# Refining a minibinder against a peptidase S9 protein

The binder covers a largely helical surface of a Planctomycetia protein containing a peptidase S9 prolyl oligopeptidase catalytic domain. Aromatic and aliphatic side chains line this surface, with charged residues alongside them. The binder is a 63-residue miniprotein with three helices.

Target sequence: MTGISWGGYLTCIVAGLDRRLKAAVPVYGCGFLHEDSAWKQSRFDPMPAARRDRWVAAFDPSVYLPGVKCPVLFLNGTNDFAYPLDSYQKSYRLVTAPKALSVRVRLPHGHIWTFGEVDAFIDSRLKGGDRLPDLGKMERAGEMVSAAVKAMGELKVAHLHYAVATGPWAKREWKSAPAEVKGGRVAAKLPTDRPLVYFLAVTDGRGLEVSSPYAELPGPRRKD

Starting binder: DEEIKKLQREQLRKALKAFKKAAEKKSNSKKTSKKYDEVFEAFDKNPNFTFDDFFDALNAILD

Backbone model:
């Protein structure tokens, strides 16, 4: 089952409730609509807190995502205004079934059904096609960050994507630096910018991209 | 576009059925069950049912 925008919202819910699904791909849409979404200010902030909690408990994908049993590919952009990256990653983290993440730098929010990652993910789960690269959680040692990577073939390119972690997610300015692939790991040196948000990404020989969950480093401690 | 729209309507119907089933497990309220049926009817009558329509319908169930 795949869905784009609020179709991604619906995909998260159905995947948590329908045990017959073999694979799920929420594109853009995610849970935590009450926290940072395009509907927070217009719909959730006017609600009394108790009513907002009831709406979330009944209808938000965050309640259903822990129940997902099928493999899931989460695909979004870094700057999506409707479904911001923090809500997207929180949604990704609720899934305990096999999962993958593809976060694209400045991917526009649009109704496009031509993501090669979606087709490849579904084919790998339903039709015996080659899997997407499996990119693990980042590990930091000083100024270096790395993650384990498994791929069916040679990786074409790898990057560290990063931004100064200030202001709305939709307005952050993302930059990219090369990452190296060696010994089954992707590694890069972290920039000195603070506060920092960053993640690793790899692109396989098919041109298909997967990414790690992002991590954050705080800014300098303010002296009062 | 029409295929995407048709797919989203199928997904919306599945989600509404799941919400109704979950609500019925928690309560035997005929009033709550009727409110879900009204959302299904509004959805079926409107081929251009939007997320805002969906949100308002779901929120009204909590009344």
């Amino acid at each position: 089952m795949t869905g784009i925008s609020w179709g991604g919202y619906l995909t998260c819910i159905v995947a948590g409730l329908d045990r017959r699904l073999k694979a799920a791909v929420p594109v853009y849409g995610c849970g935590f609509l009450h926290e940072d979404s395009a509907w927070k200010q217009s719909r959730f902030d006017p609600m009394p807190a108790a009513r907002r909690d009831r709406w979330v408990a009944a209808f938000d994908p965050s309640v259903y995502l822990p129940g997902v049993k099928c493999p899931v590919l989460f695909l979004n952009g870094t700057n999506d205004f409707a479904y911001p990256l923090d809500s997207y990653q929180k949604s990704y983290r609720l899934v305990t079934a096999p999962k993958a993440l593809s976060v694209r730098v400045r991917l526009p929010h649009g109704h496009i059904w031509t993501f090669g990652e979606v087709d490849a993910f579904i084919d790998s789960r339903l039709k015996g096609g080659d899997r997407l690269p499996d990119l693990g959680k980042m590990e930091r040692a000083g100024e270096m960050v790395s993650a384990a990577v498994k791929a069916m073939g040679e990786l074409k390119v790898a990057h560290l994507h990063y931004a100064v972690a200030t202001g709305p997610w939709a307005k952050r300015e993302w930059k990219s630096a090369p990452a190296e692939v060696k010994g089954g790991r992707v590694a890069a040196k972290l920039p000195t910018d603070r506060p920092l948000v960053y993640f690793l990404a790899v692109t396989d020989g098919r041109g298909l991209e997967v990414s790690s969950p992002y991590a954050e480093l705080p800014g300098p401690r303010r002296k009062d | 576009d029409e295929e995407i729209k048709k797919l989203q309507r199928e997904q919306l119907r599945k989600a509404l059925k799941a919400f109704k089933k979950a609500a019925e497990k928690k309560s035997n309220s005929k009033k709550t069950s009727k409110k879900y049926d009204e959302v299904f009817e509004a959805f079926d009558k409107n081929p251009n049912f939007t997320f805002d329509d969906f949100f308002d319908a779901l929120n009204a169930i909590l009344d």

None of these binders has been made or assayed, so every structure and binding effect is a prediction. Each variant is built on, and compared with, the best design so far, called the working design. Substitutions are always in the binder, and target residues are labelled as such.

## 1. Position 54

The first variant changes F to M at position 54, where the ring lies against target W6, Y9 and L10. Binding is predicted to stay about the same, so F remains. Methionine still reaches target W6 and Y9, which suggests that a flexible hydrophobic chain can substitute here.

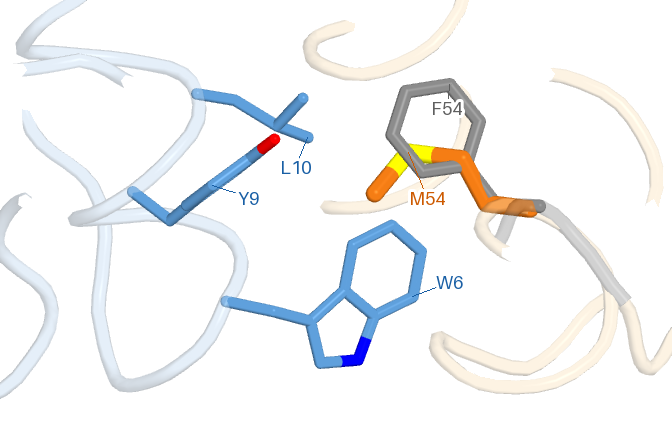
F to M at position 54 near target W6, Y9 and L10, with the old side chain gray, the new one orange and target residues blue. These views use one predicted model apiece and draw its polar contacts as dashes; some don't hold up in repeat predictions, and the text doesn't count them.

## 2. Positions 51, 55 and 62

Helix 3 takes F to L at position 51, F to Y at position 55 and L to Y at position 62. F51 contacts target W6, L33 and W39; F55 meets target R43, F44, M47 and W55; L62 rests on target R54, W55 and F59.

The combination is predicted to impair binding severely and is dropped. It cannot be placed reliably on the target, so contacts offer no explanation.

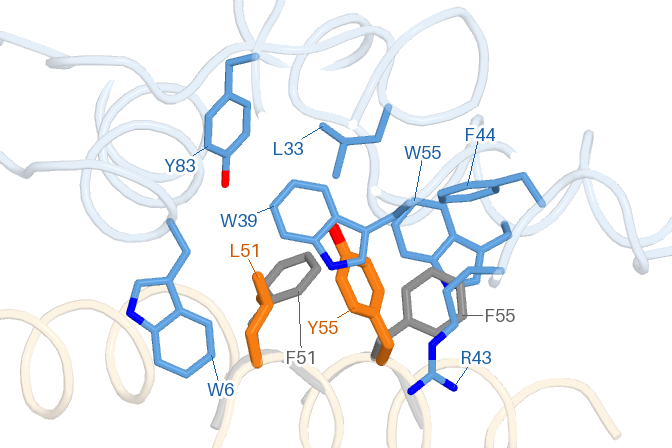
F to L at position 51 and F to Y at position 55, with target W6, W39, R43 and F44.

## 3. Position 18

In helix 1, A to L at position 18 replaces a methyl group touching target L17. This is predicted to improve binding, and the variant becomes the working design.

Leucine spans target V14 and L17, probably burying hydrophobic surface that alanine cannot reach. Binder K14 also gains a salt bridge to target D18, though it nears the like-charged target R20, and binder Y36 draws away from target F59.

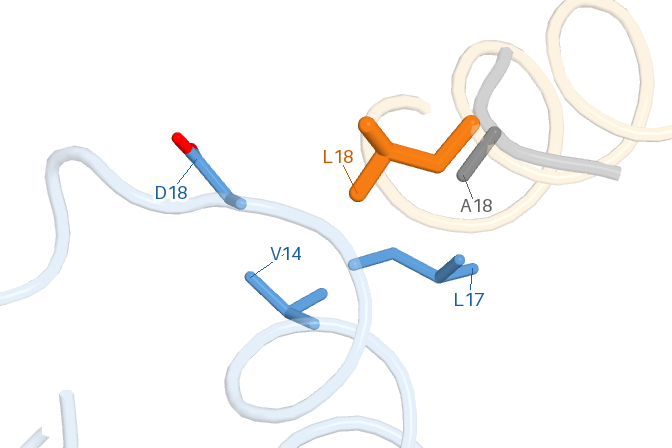
A to L at position 18 beside target V14, L17 and D18.

## 4. Positions 15, 50 and 55

Next come A to W at position 15, T to W at position 50 and F to A at position 55. A15 grazes target L10, I13 and V14, T50 brushes target W6, and F55 sits among target R43, F44, M47 and W55.

A large impairment of binding is predicted, and the set is discarded. No dependable bound structure emerges; crowding by tryptophan and loss of the F55 ring are both possible causes.

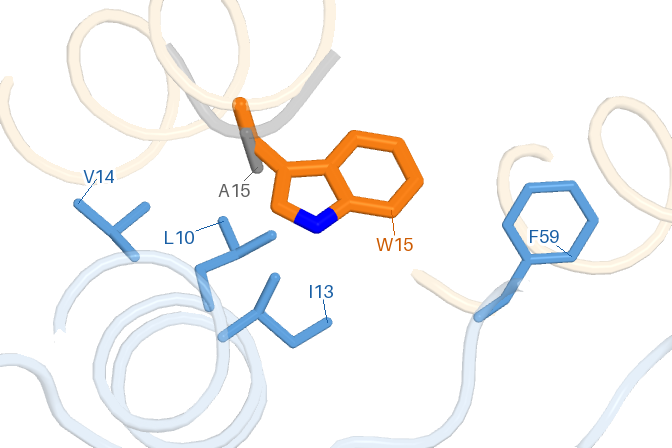
A to W at position 15 near target L10, I13, V14 and F59.

## 5. Position 7

L to F at position 7 enlarges a residue that only skims target T2. Predicted binding is essentially unchanged, and L stays. The ring makes the same faint contact, apparently finding little to bury. A new hydrogen bond from binder D52 to target W39 brings no evident benefit.

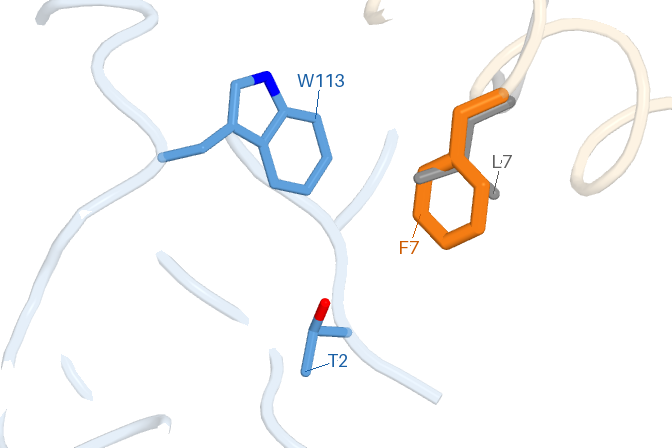
L to F at position 7 near target T2 and W113.

## 6. Positions 52 and 59

This variant pairs D to G at position 52 with N to S at position 59. D52 forms a salt bridge with target R43, while N59 hydrogen-bonds to target R51 and leans on target W55.

Together they are predicted to improve binding, and both join the working design. Glycine surrenders the salt bridge, but serine keeps a backbone hydrogen bond to target R51 and gains a hydrogen bond to target W55. Binder L18 now touches target D18, while binder F54 loosens from target L10. Smaller residues may let helix 3 settle differently, though neither earns separate credit.

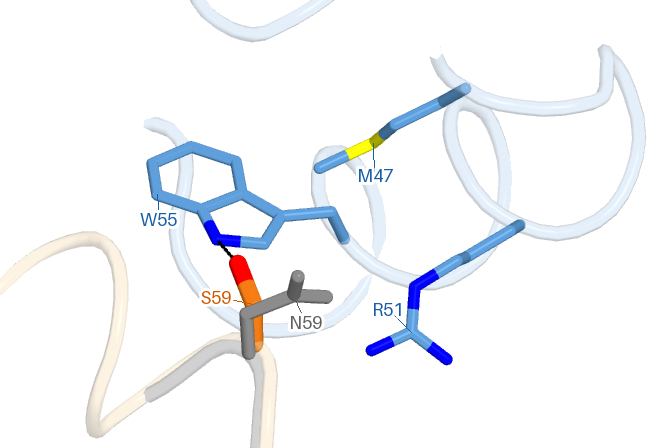
N to S at position 59 with target M47, R51 and W55.

## 7. Position 4

I to L at position 4 reshapes a side chain resting on target W113. The model predicts no real change in binding, so I is retained. Leucine makes no lasting contact, implying that this peripheral interaction contributes little.

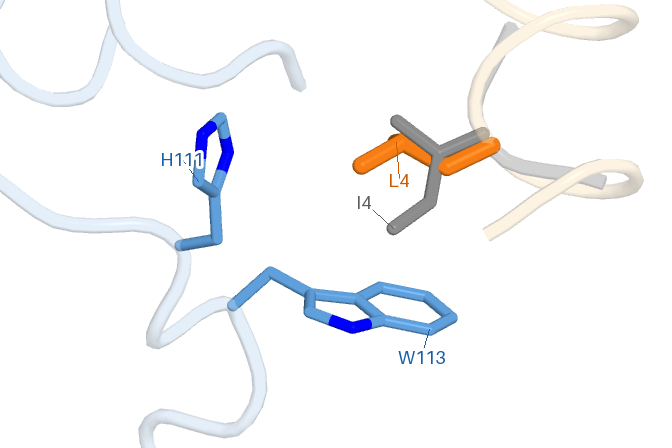
I to L at position 4 near target H111 and W113.

## 8. Positions 19, 58 and 60

The substitutions are F to L at position 19, L to F at position 58 and A to H at position 60. F19 contacts target I13, F59 and Y64, L58 meets target F59, and A60 grazes target R51.

They are predicted to impair binding and are set aside. L19 loses target F59, the new F58 adds target W55, and H60 finds no stable partner. Binder S59 loses its hydrogen bond to target W55, perhaps because the larger neighbour shifts the helix.

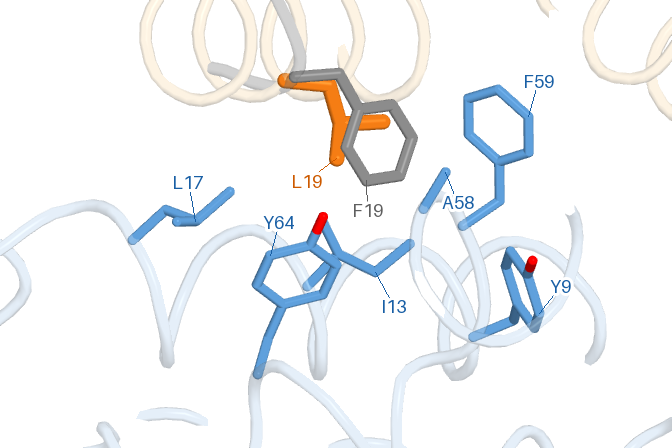
F to L at position 19 with target I13, F59 and Y64.

## 9. Position 14

K to R at position 14 alters a residue that touches target V14, pairs with target D18 and lies near target R20. Little difference in binding is predicted, and K stays. Arginine reproduces these contacts, so either long, positive side chain seems suitable.

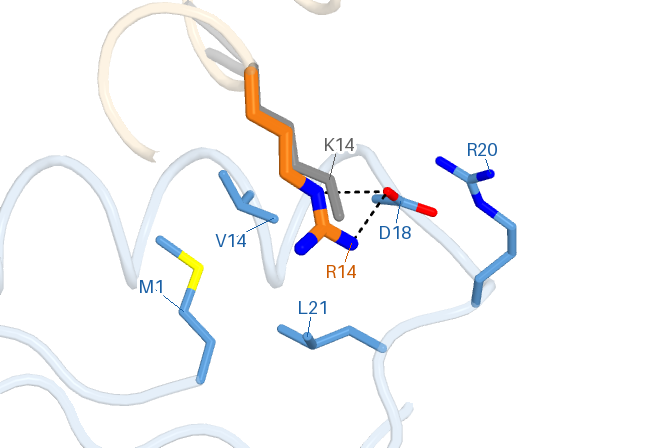
K to R at position 14 with target V14, D18 and R20.

## 10. Positions 51, 52 and 56

Here the variant carries F to L at position 51, G to D at position 52 and D to R at position 56. F51 now contacts target W6, Y9 and W39. G52 scarcely meets target R43, with which D56 forms a salt bridge.

The changes are predicted to impair binding, and none is kept. D52 regains its salt bridge, but R56 brings a positive charge beside target R43, a likely source of repulsion. L51 loses target Y9, and binder F55 loses target F44 and M47.

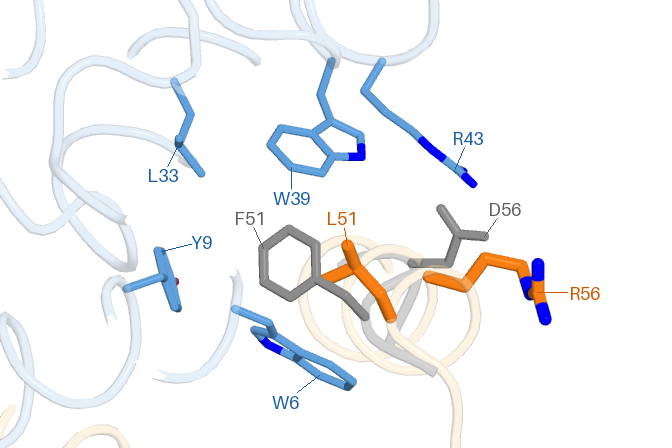
F to L at position 51 and D to R at position 56, with target W6, Y9, W39 and R43.

## 11. Positions 7, 56 and 63

This set comprises L to M at position 7, D to E at position 56 and D to N at position 63. L7 has no persistent contact, while D56 and D63 form salt bridges with target R43 and R51, respectively.

Predicted binding holds level, and the working design stands. E56 preserves its salt bridge, N63 hydrogen-bonds to target R51, and M7 brushes target W113. Both arginines keep a partner, which may explain the tolerance.

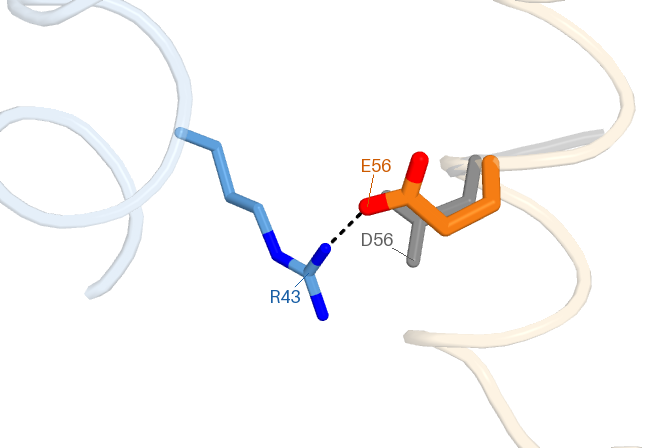
D to E at position 56 beside target R43.

## 12. Position 15

A to L at position 15 enlarges a residue in light contact with target L10, I13 and V14. It is predicted to impair binding, so alanine stays.

Leucine presses against target Y9, L10 and I13, while binder L18 loses target D18. The added bulk may nudge helix 1 out of place: more contact need not mean a better fit.

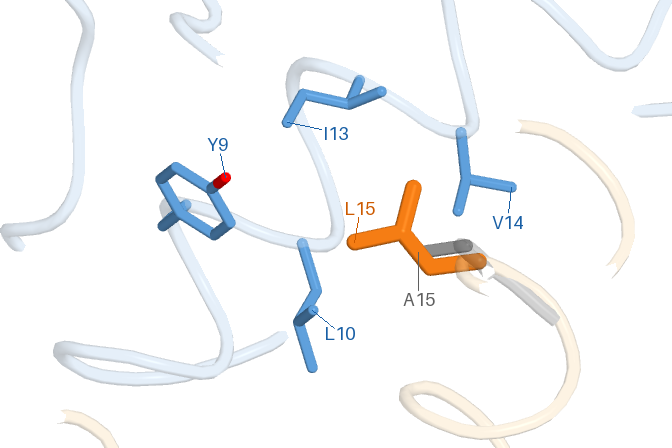
A to L at position 15 among target Y9, L10, I13 and V14.

## 13. Positions 18 and 62

L to T at position 18 accompanies L to V at position 62. L18 covers target V14, L17 and D18. L62 lies on target R54, W55 and F59, with a backbone hydrogen bond to that arginine.

The pair is predicted to impair binding greatly, and both leucines remain. T18 reaches only target L17, whereas V62 keeps the same partners. Lost hydrophobic coverage at position 18 would fit variant 3, although valine may contribute too; both new residues are beta-branched and less suited to helices.

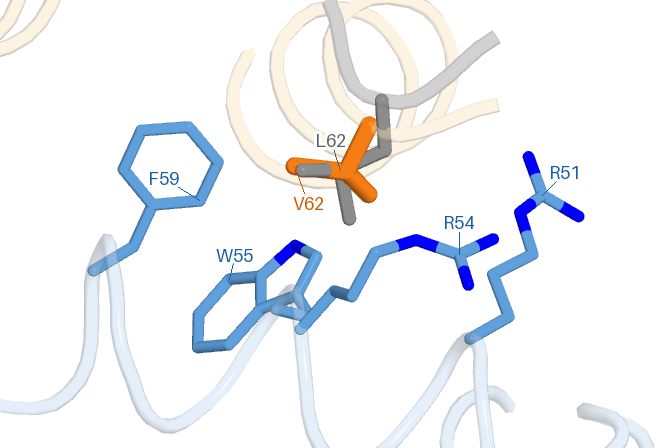
L to V at position 62 with target R51, R54, W55 and F59.

## 14. Positions 36, 51 and 56

The next variant combines Y to F at position 36, F to L at position 51 and D to A at position 56. Y36 skims target F59, F51 contacts target W6, Y9 and W39, and D56 pairs with target R43.

The prediction is a severe impairment of binding, so nothing carries forward. F36 remains marginal, L51 loses target Y9, and A56 cannot form a salt bridge. Binder F55 shifts from target R43 and M47 toward target Y9 and L33. As in variant 10, losing the acid at position 56 is plausible as a cause but is not isolated.

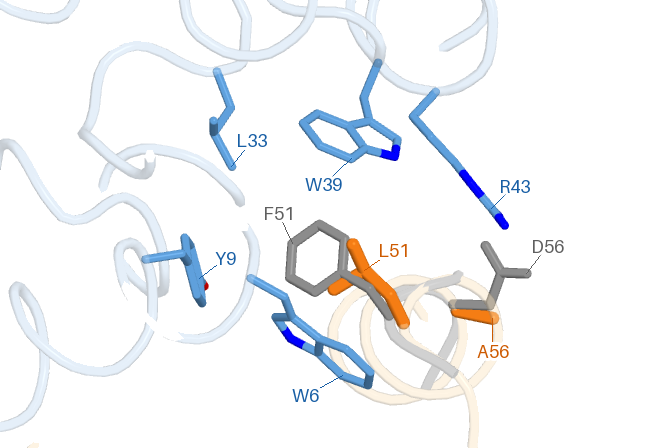
F to L at position 51 and D to A at position 56, with target W6, Y9, W39 and R43.

## 15. Positions 19 and 59

F to I at position 19 comes with S to G at position 59. F19 touches target I13, F59 and Y64, and S59 hydrogen-bonds to target R51 and W55.

These substitutions are predicted to impair binding and are not adopted. Isoleucine misses target Y64, while glycine keeps only the backbone bond to target R51. Either loss could matter, as could glycine's tendency to loosen a helix.

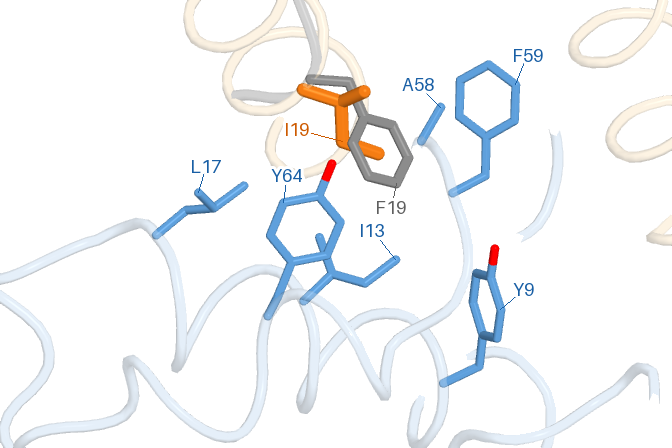
F to I at position 19 with target I13, F59 and Y64.

## 16. Positions 12, 51 and 54

This variant makes L to M at position 12, F to G at position 51 and F to Y at position 54. L12 contacts target W6 and L10, F51 contacts target W6, Y9 and W39, and F54 now only grazes target Y9 and L10.

The trio is predicted to improve binding and becomes the working design. M12 keeps target L10, G51 makes little contact, and Y54 settles against target W6 and L10. Binder F55 gains target W6 and W39, suggesting that it takes over space vacated by F51. The benefit can be assigned only to the combination.

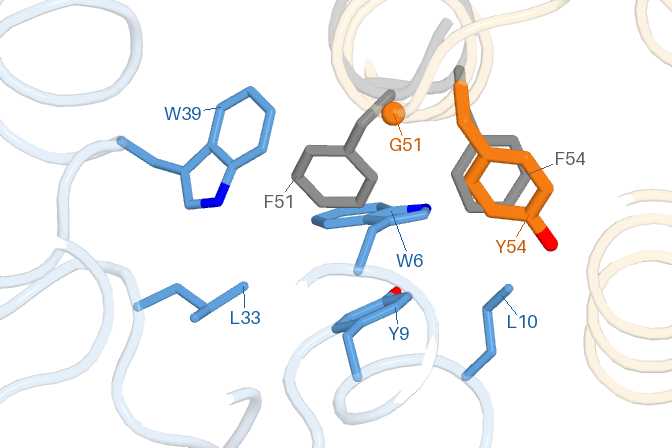
F to G at position 51 and F to Y at position 54, with target W6, Y9, L10 and W39.

## 17. Positions 14 and 54

K to M at position 14 is joined by Y to V at position 54. K14 touches target V14 and pairs with target D18 near target R20, while Y54 covers target W6 and L10.

This is predicted to impair binding sharply, and the working design is unchanged. Methionine keeps target V14 but loses the salt bridge, and valine reaches only target W6. The missing charge, the shorter side chain or both may be responsible.

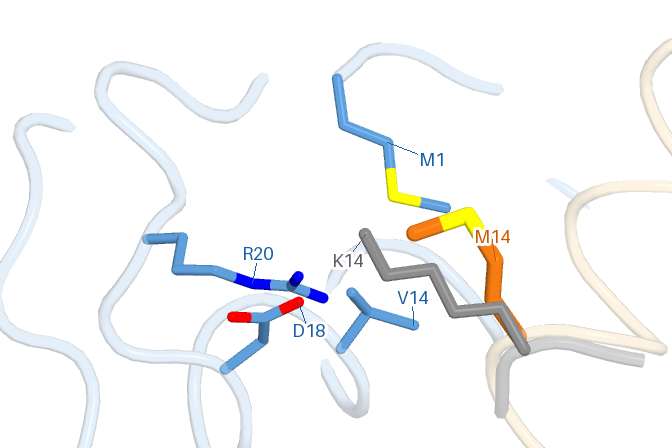
K to M at position 14 with target V14, D18 and R20.

## 18. Positions 7, 19 and 28

Here L to Q at position 7, F to L at position 19 and N to G at position 28 come together. Only F19 has steady contacts, with target I13, F59 and Y64.

Binding is predicted to be much the same, so the substitutions are left out. Q7 and G28 stay unengaged, and L19 retains the ring's partners. Leucine can therefore apparently serve here, so the loss in variant 8 may reflect its companions or the earlier working design.

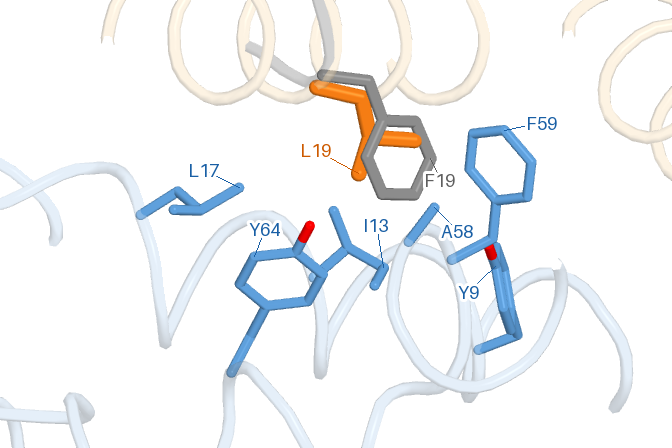
F to L at position 19 among target I13, F59 and Y64.

## What the target wants

The best design is variant 16, which also carries the substitutions from variants 3 and 6. It is predicted to bind far better than the starting binder, with a confidently modelled interface.

Final binder: DEEIKKLQREQMRKALKLFKKAAEKKSNSKKTSKKYDEVFEAFDKNPNFTGGDYFDALSAILD

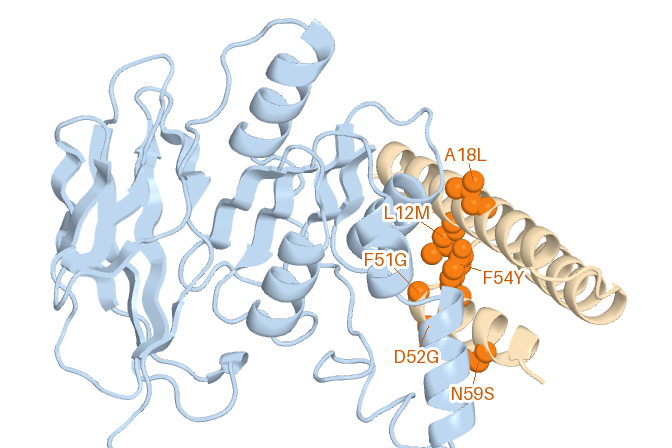
The final complex, with the target pale blue, the binder pale orange and side chains that differ from the start as orange spheres.

On helix 1, the predictions favor leucine at position 18 over target V14 and L17, and phenylalanine or leucine at position 19 against target I13, F59 and Y64. Position 14 suits lysine or arginine facing target D18, and position 15 is best kept small. Positions 4 and 7 appear to matter little.

On helix 3, they favor tyrosine at position 54 over target W6 and L10, together with M12 and G51, and F55 among target W6, W39, R43, F44, M47 and W55. L58, I61 and L62 cover target F59. Polar support comes from an acid at position 56 for target R43, serine at position 59 (introduced with G52) for target W55, and aspartate or asparagine at position 63 for target R51.

The predictions argue against bulk at position 15. More tentatively, since these changes came in groups, they discourage replacing F55, shortening L18 or L62, putting valine at position 54, removing the charge at position 14, or leaving target R43 facing a neutral or positive residue at position 56.